Side-chain replacements in a minibinder directed at a MaoC like domain-containing protein

A phenylalanine on an accessible β-strand marked one end of the binding site on the target, a MaoC like domain-containing protein. The strand offered backbone hydrogen bonds, while nearby helices and loops presented both nonpolar and polar side chains.

Target sequence: MSADNGPAFEGLEVGQVVAERQVVLTRDSLVRYAGASGDFNPIHYNDAFAESVGLPGVIAHGMLTLGIAASVVEEWAGPGNVVDLQTRFARPIPVPAMGEAVVAFTAKVGALDTEARFARIDILVEFDGQKILAKAQAVVACA

Starting sequence of the 64-residue binder: MKVRTIIYGPDGKILYEIEEEVEVPISFSSVLALPRFLLPYEDADVHISRNGDEITINIKILEE

The two are predicted to dock like this:
Amino acid sequence: MSADNGPAFEGLEVGQVVAERQVVLTRDSLVRYAGASGDFNPIHYNDAFAESVGLPGVIAHGMLTLGIAASVVEEWAGPGNVVDLQTRFARPIPVPAMGEAVVAFTAKVGALDTEARFARIDILVEFDGQKILAKAQAVVACA
Amino acid sequence: MKVRTIIYGPDGKILYEIEEEVEVPISFSSVLALPRFLLPYEDADVHISRNGDEITINIKILEE
Repeated sequence: MSADNGPAFEGLEVGQVVAERQVVLTRDSLVRYAGASGDFNPIHYNDAFAESVGLPGVIAHGMLTLGIAASVVEEWAGPGNVVDLQTRFARPIPVPAMGEAVVAFTAKVGALDTEARFARIDILVEFDGQKILAKAQAVVACA
Repeated sequence: MKVRTIIYGPDGKILYEIEEEVEVPISFSSVLALPRFLLPYEDADVHISRNGDEITINIKILEE
């Protein structure tokens, strides 16, 4: 599949960083996402409940983090040009009641398919020096 | 555009499936913000794919 409005396939190299973003998450961020998504699991707003199930406190929604990762790639690739995205949720992001959780996103070319003109984009999502998403990978249709 | 969401339990059985028709072209980031009030699966494999005007979101709950 060729994407006329996608990133140029020629010139891409394995290892190339195509996008980076730092995102600040707060309890307000999680309240807004819960309202938008309908995900009202108390682990995202109630510290006592989160602790009762073995978490260090309130954590960010995994789907919020994945959505941000998708948007990082889409800003570079164009929204219709990401054709595949996969990950395993690996680690929670604790979000303090008073303060911020700063999450870093890096999108890097992991593989190139010359025949299909697809780029596999490996997405590194880090918080507090640790990976949050395991094997987070997108496939982008290039021009 | 059609968006299909399928959530699988650890045994591979479907726990939840919904299909939505949306009229505006949407990105993966916007699809992940659509209302799915049954979703707080924080130990999961997630796979999203696009085929033409159809987006499929597969969520496999790993265990717990």

All structures and effects on binding were computed with a model, and none was measured.

In the starting complex, the binder's third strand paired with the target strand running from V83 to that phenylalanine, F89. The binder's helix lay against target L66, G67, A70 and S71, and the following loop reached target I43, H44 and H61. Each step made replacements in the best binder so far, called the parent, and was compared with it.

Step 1 made A44E+H47V in the third strand, where A44 had a backbone hydrogen bond to target F89, and H47 bonded to target D84 and touched Q86. Predicted affinity fell. E44 kept the backbone bond and pressed against F89, V47 lost D84, and binder E42 lost target H44. Crowding near F89 or the missing polar contacts may have been responsible.

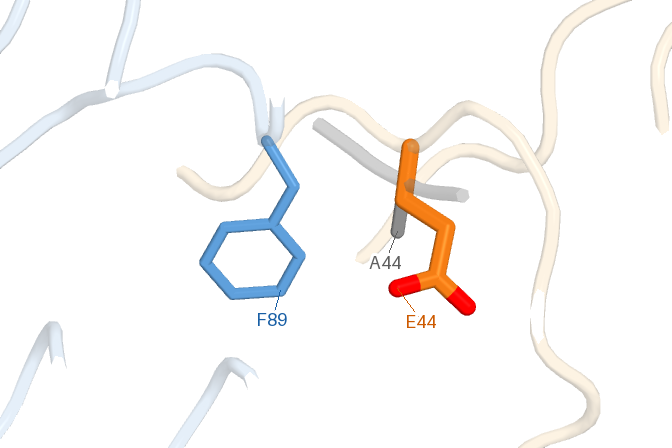
A44E beside target F89, with the old side chain in gray, the new one in orange and the target in blue. Each close-up shows one of several predicted models, with close polar atoms joined by dashes; a bond that most other predictions lack is treated as absent in the text.

Step 2 introduced L34Q+P40H into the loop. L34 had grazed target A36 and S37, and P40 had rested on target N41. The pair was predicted to be harmless. Q34 stayed peripheral and H40 hydrogen-bonded to target D39, apparently an even exchange of contacts.

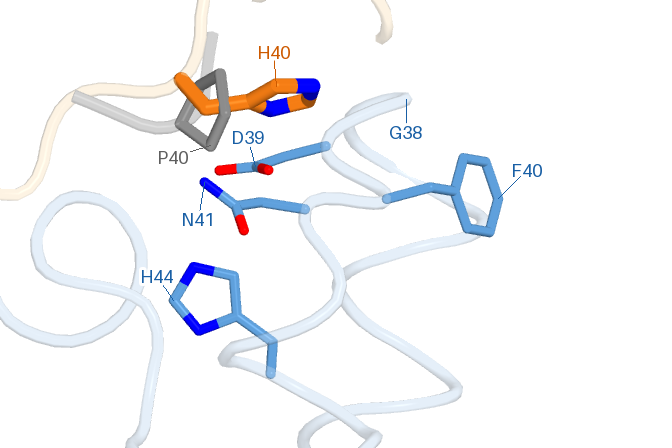
P40H with target D39, F40, N41 and H44.

Step 3 tested D45Y+R50T in the third strand. D45 had formed a salt bridge with target R88, and R50 had contacted target G80, V82 and V83. Predicted affinity was essentially unchanged. Y45 hydrogen-bonded to target Q86, and T50 preserved the backbone pairing with V83. Binder D43 took over the salt bridge, which may have compensated.

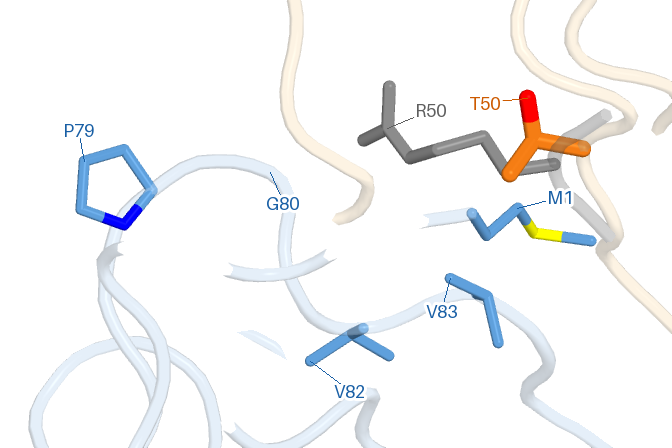
R50T near target P79, G80, V82 and V83.

In step 4, P35Y+A44L replaced a loop proline that skimmed target A36 and S37 and the alanine paired with target F89. The variant was less likely to bind, by the model. Y35 reached target M63 and L44 met F89, so added nonpolar contact was not enough. As in step 1, bulk at position 44 was a possible cause.

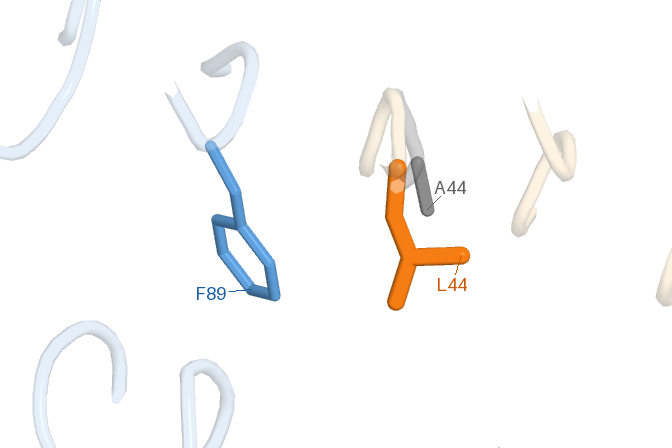
A44L beside target F89.

Step 5, A44Y+H47K, returned to the alanine opposite target F89 and the histidine touching target D84 and Q86. It was predicted to be harmful. Y44 lay against F89, and K47 kept only Q86, despite a charge complementary to D84. Binder E42 again lost target H44, suggesting a disturbance like that of step 1.

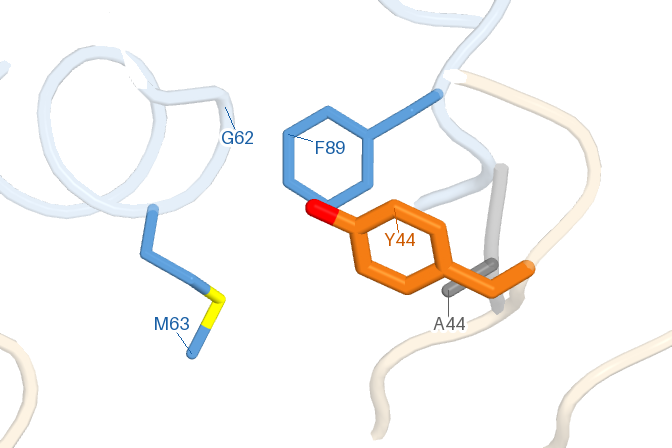
A44Y with target G62, M63 and F89.

Step 6 applied D45L+S49F to the salt-bridge partner of target R88 and a strand serine at the fringe of target V83 and D84. Predicted affinity held level. L45 leaned on R88, binder D43 supplied the salt bridge, and F49 remained marginal. Binder E42 lost target H44 here too, so that loss alone probably did not explain steps 1 and 5.

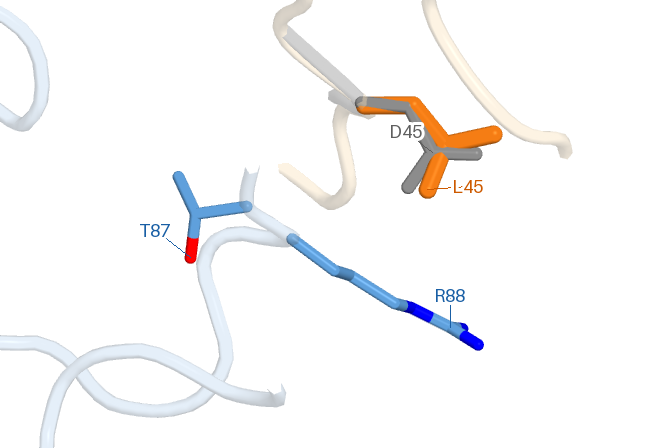
D45L with target T87 and R88.

Step 7 made P35D+I59F. P35 had lightly touched target A36 and S37, and I59, in the binder's fourth strand, had contacted target M63. Predicted affinity fell sharply. F59 still met M63, D35 brushed S37 and M63, and binder E42 lost packing against target H44 and H61. A carboxylate or a bulky ring near the nonpolar methionine could have been unfavorable, but the two effects were not separated.

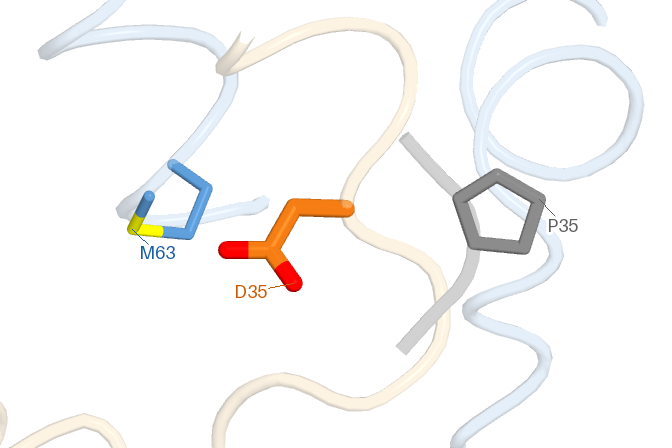
P35D near target M63, with the parent superimposed on the new pose.

Step 8 tested S27L+D45Q, at a loop serine touching target P79 and the aspartate bridged to target R88. These replacements were predicted to be harmless. L27 added contact with target E74, and Q45 stayed against R88. Binder D43 again formed the salt bridge, suggesting that either aspartate could serve.

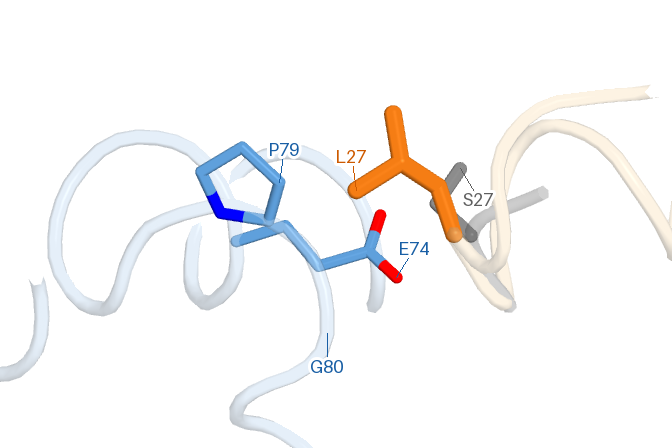
S27L with target E74, P79 and G80.

In step 9, S27Y+D43W changed the same serine beside target P79 and a loop aspartate that scarcely reached target F89. The variant was about as likely to bind as the parent, by the model. Y27 touched target E74 and P79, and W43 spread over target F89, R91 and P92. Extra aromatic contact at these edges seemed to bring no net benefit.

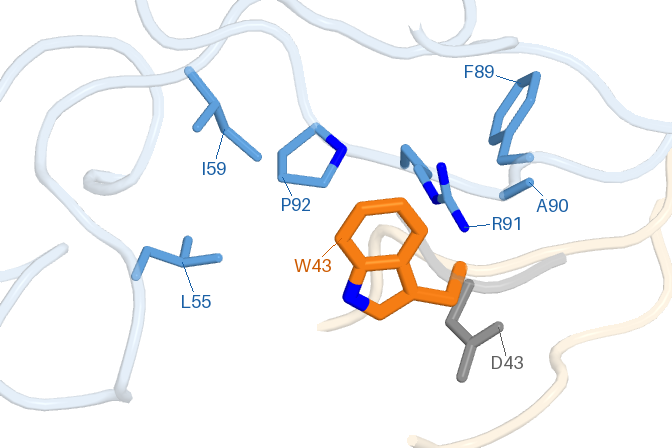
D43W among target L55, I59, F89, R91 and P92.

Step 10 introduced S27Y+I48Q. S27 had touched target P79, while I48, in the third strand, had met target L85 through both backbone and side chain. Predicted affinity fell. Y27 made no lasting contact, and Q48 kept only the backbone bond. Since S27Y had been tolerated in step 9, the likelier cause was a polar amide facing a leucine.

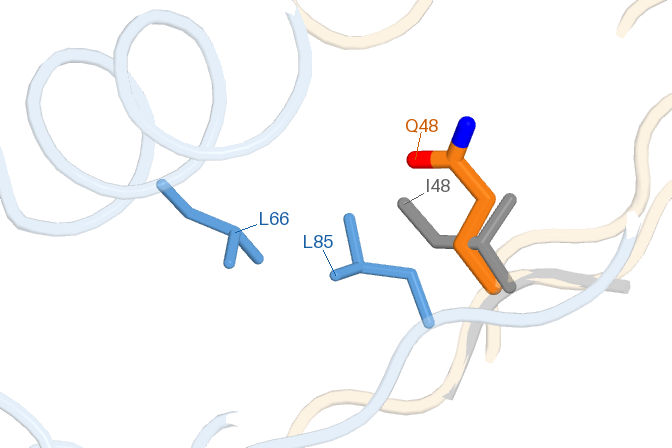
I48Q with target L66 and L85.

Step 11 introduced F37P+I48L. In the loop, F37 had only grazed target S37, while I48 had paired with and rested against target L85. Predicted affinity rose, and this variant became the parent. P37 had no stable target contact, L48 kept both interactions with L85, and binder E42 reached target I59. Leucine may have fitted better, or proline may have stiffened the loop; the contacts did not settle which.

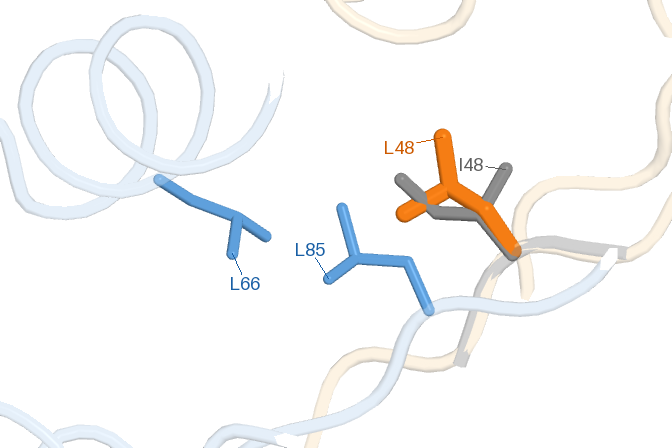
I48L with target L66 and L85.

Step 12 made F28V+P35H. From the binder's helix, F28 had covered target V82 through L85 and made a backbone hydrogen bond to target E74, whereas P35 had skimmed target A36 and S37. The pair was predicted to be harmful. V28 kept the bond but lay against only target A70 and V82, H35 stayed peripheral, and binder L48 lost its packing with L85. Valine was probably too small to fill the ring's space.

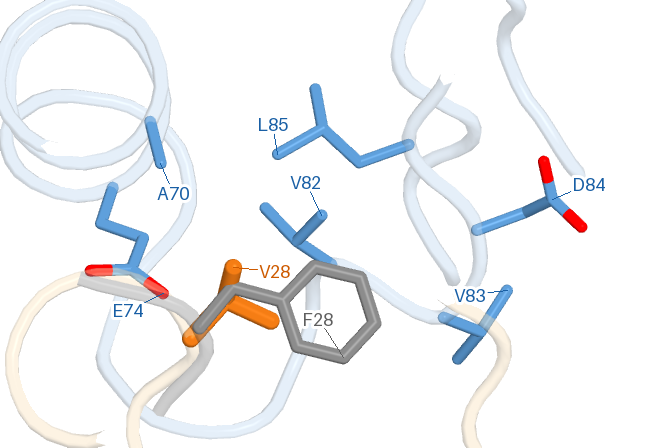
F28V with target A70, E74 and V82 through L85.

Step 13, F28R+E42G, replaced that ring over the target strand and a loop glutamate that touched target I43 and I59 and bonded to the backbone of target G62. The variant was far less likely to bind, by the model. R28 merely brushed target S71, G42 hardly reached target F89, and binder S29 lost target A70 and S71. Charge in a nonpolar space and removal of the glutamate side chain plausibly loosened both helix and loop.

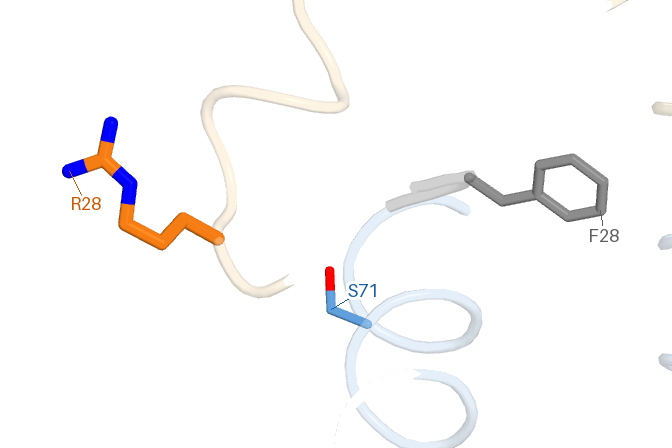
F28R near target S71, with the parent superimposed on the new pose.

Step 14 tested S49K+R50K in the third strand. S49 had lain at the fringe of target V83 and D84, and R50 had hydrogen-bonded to the target backbone at P79, G80, V82 and V83. The pair was predicted to be helpful and joined F37P+I48L in the parent. K49 remained marginal, and K50 touched G80 and V83 but kept only the V83 bond. Binder I59 regained contact with target M63, while binder E42 left target I59. These shifts did not clearly explain the gain.

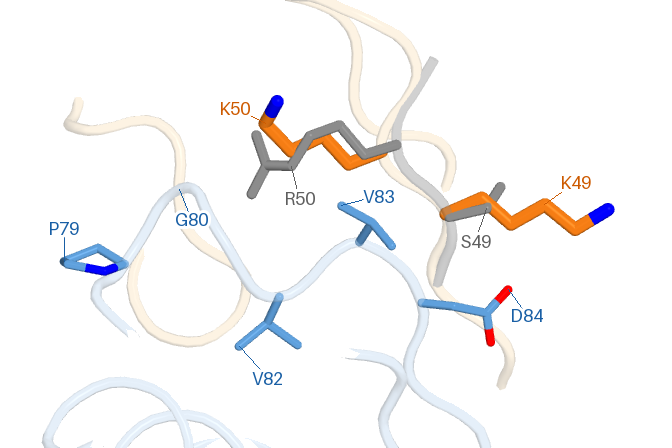
S49K+R50K with target P79, G80, V82, V83 and D84.

Step 15 made A44M+V46A. A44 had paired with target F89, and V46 had paired with target T87 while nestling among target M63, L66 and F89. Predicted affinity fell. Both backbone bonds survived and M44 touched M63 and F89, but A46 lost M63 and L66, and binder L48 lost packing with target L85. Bulk at position 44 apparently could not substitute for the valine.

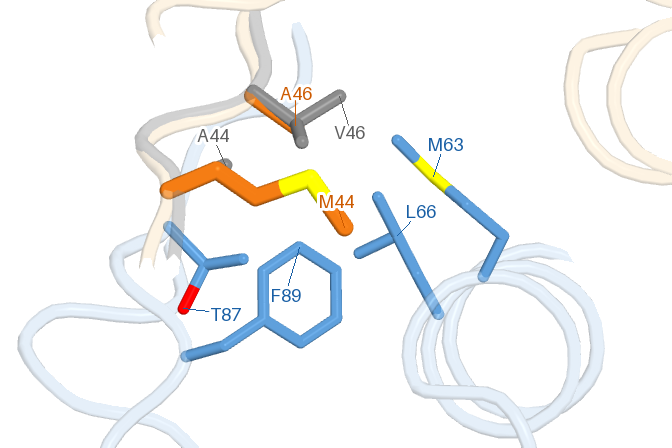
A44M+V46A with target M63, L66, T87 and F89.

In step 16, A44M+E64Q changed the alanine opposite target F89 and the binder's terminal residue, which had no persistent target contact. The result was less likely to bind, by the model. M44 kept the backbone bond and pressed on F89, while Q64 stayed uninvolved. This came close to isolating position 44 and suggested that even a flexible, nonpolar enlargement fitted poorly there.

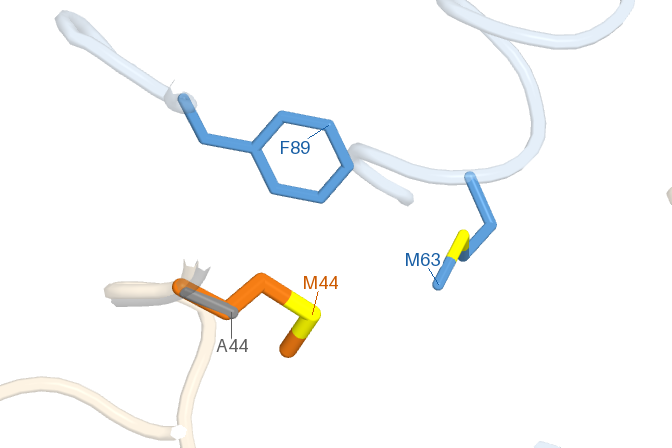
A44M with target M63 and F89.

Step 17 applied L34M+D45K to the loop leucine grazing target A36 and S37 and the aspartate bridged to target R88. It was predicted to be harmful. M34 stayed peripheral, K45 lay against R88, and binder D43 took up the salt bridge. Because uncharged replacements at position 45 had been tolerated in an earlier parent, repulsion between lysine and arginine was a reasonable explanation.

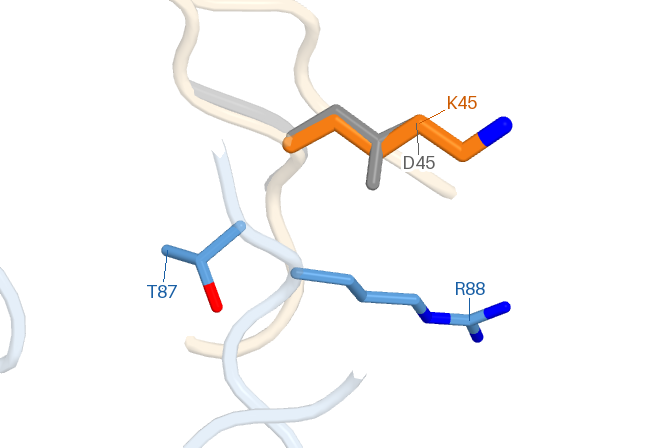
D45K with target T87 and R88.

Step 18 tested E42A+D45K. In this parent, E42 had touched target I43 and H61 and hydrogen-bonded to target H44 and the G62 backbone, close to the like-charged target D39; D45 had bridged to target R88. Predicted affinity fell. A42 held none of those contacts, K45 again met R88, and binder I59 lost target M63. Since D45K had also accompanied a fall in step 17, the separate cost of E42A remained uncertain.

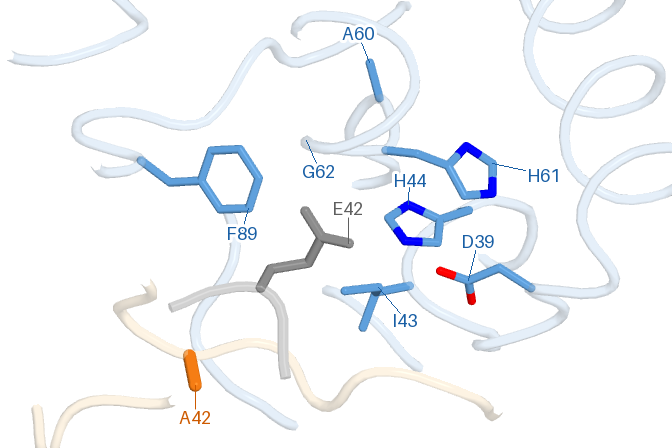
E42A with target D39, I43, H44, H61 and G62.

The best design was that of step 14, carrying F37P+I48L+S49K+R50K. Its predicted affinity was far above that of the starting binder, and its interface was modelled with confidence.

Final sequence: MKVRTIIYGPDGKILYEIEEEVEVPISFSSVLALPRPLLPYEDADVHLKKNGDEITINIKILEE

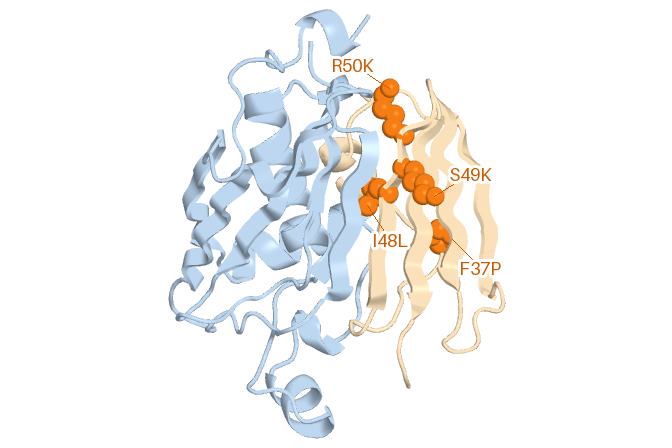
The final complex, with the target in pale blue, the binder in pale orange and the side chains of F37P+I48L+S49K+R50K as orange spheres.

Overall, the predictions favored a binder strand whose positions 44, 46, 48 and 50 paired with the backbone of target F89, T87, L85 and V83. The preferred side chains were a small alanine at 44, valine at 46 against target M63 and L66, and an aliphatic residue at 48, with the ring of binder F28 covering the target strand from the helix. Leucine at 48 was favored together with proline at 37, and the lysines at 49 and 50 likewise only as a pair. The best design also retained binder E42 near target H44 and G62, binder H47 against target D84, and binder P35 and I59, although their individual contributions were unresolved. Target R88 could be served by an aspartate at binder position 45 or 43.

Larger side chains at binder positions 27 and 43 brought no evident predicted gain. The predictions disfavored designs that enlarged position 44, shrank 28 or 46, put polar or charged groups at 28 or 48, set a positive charge at 45, or combined an acid at 35 with an aromatic ring at 59.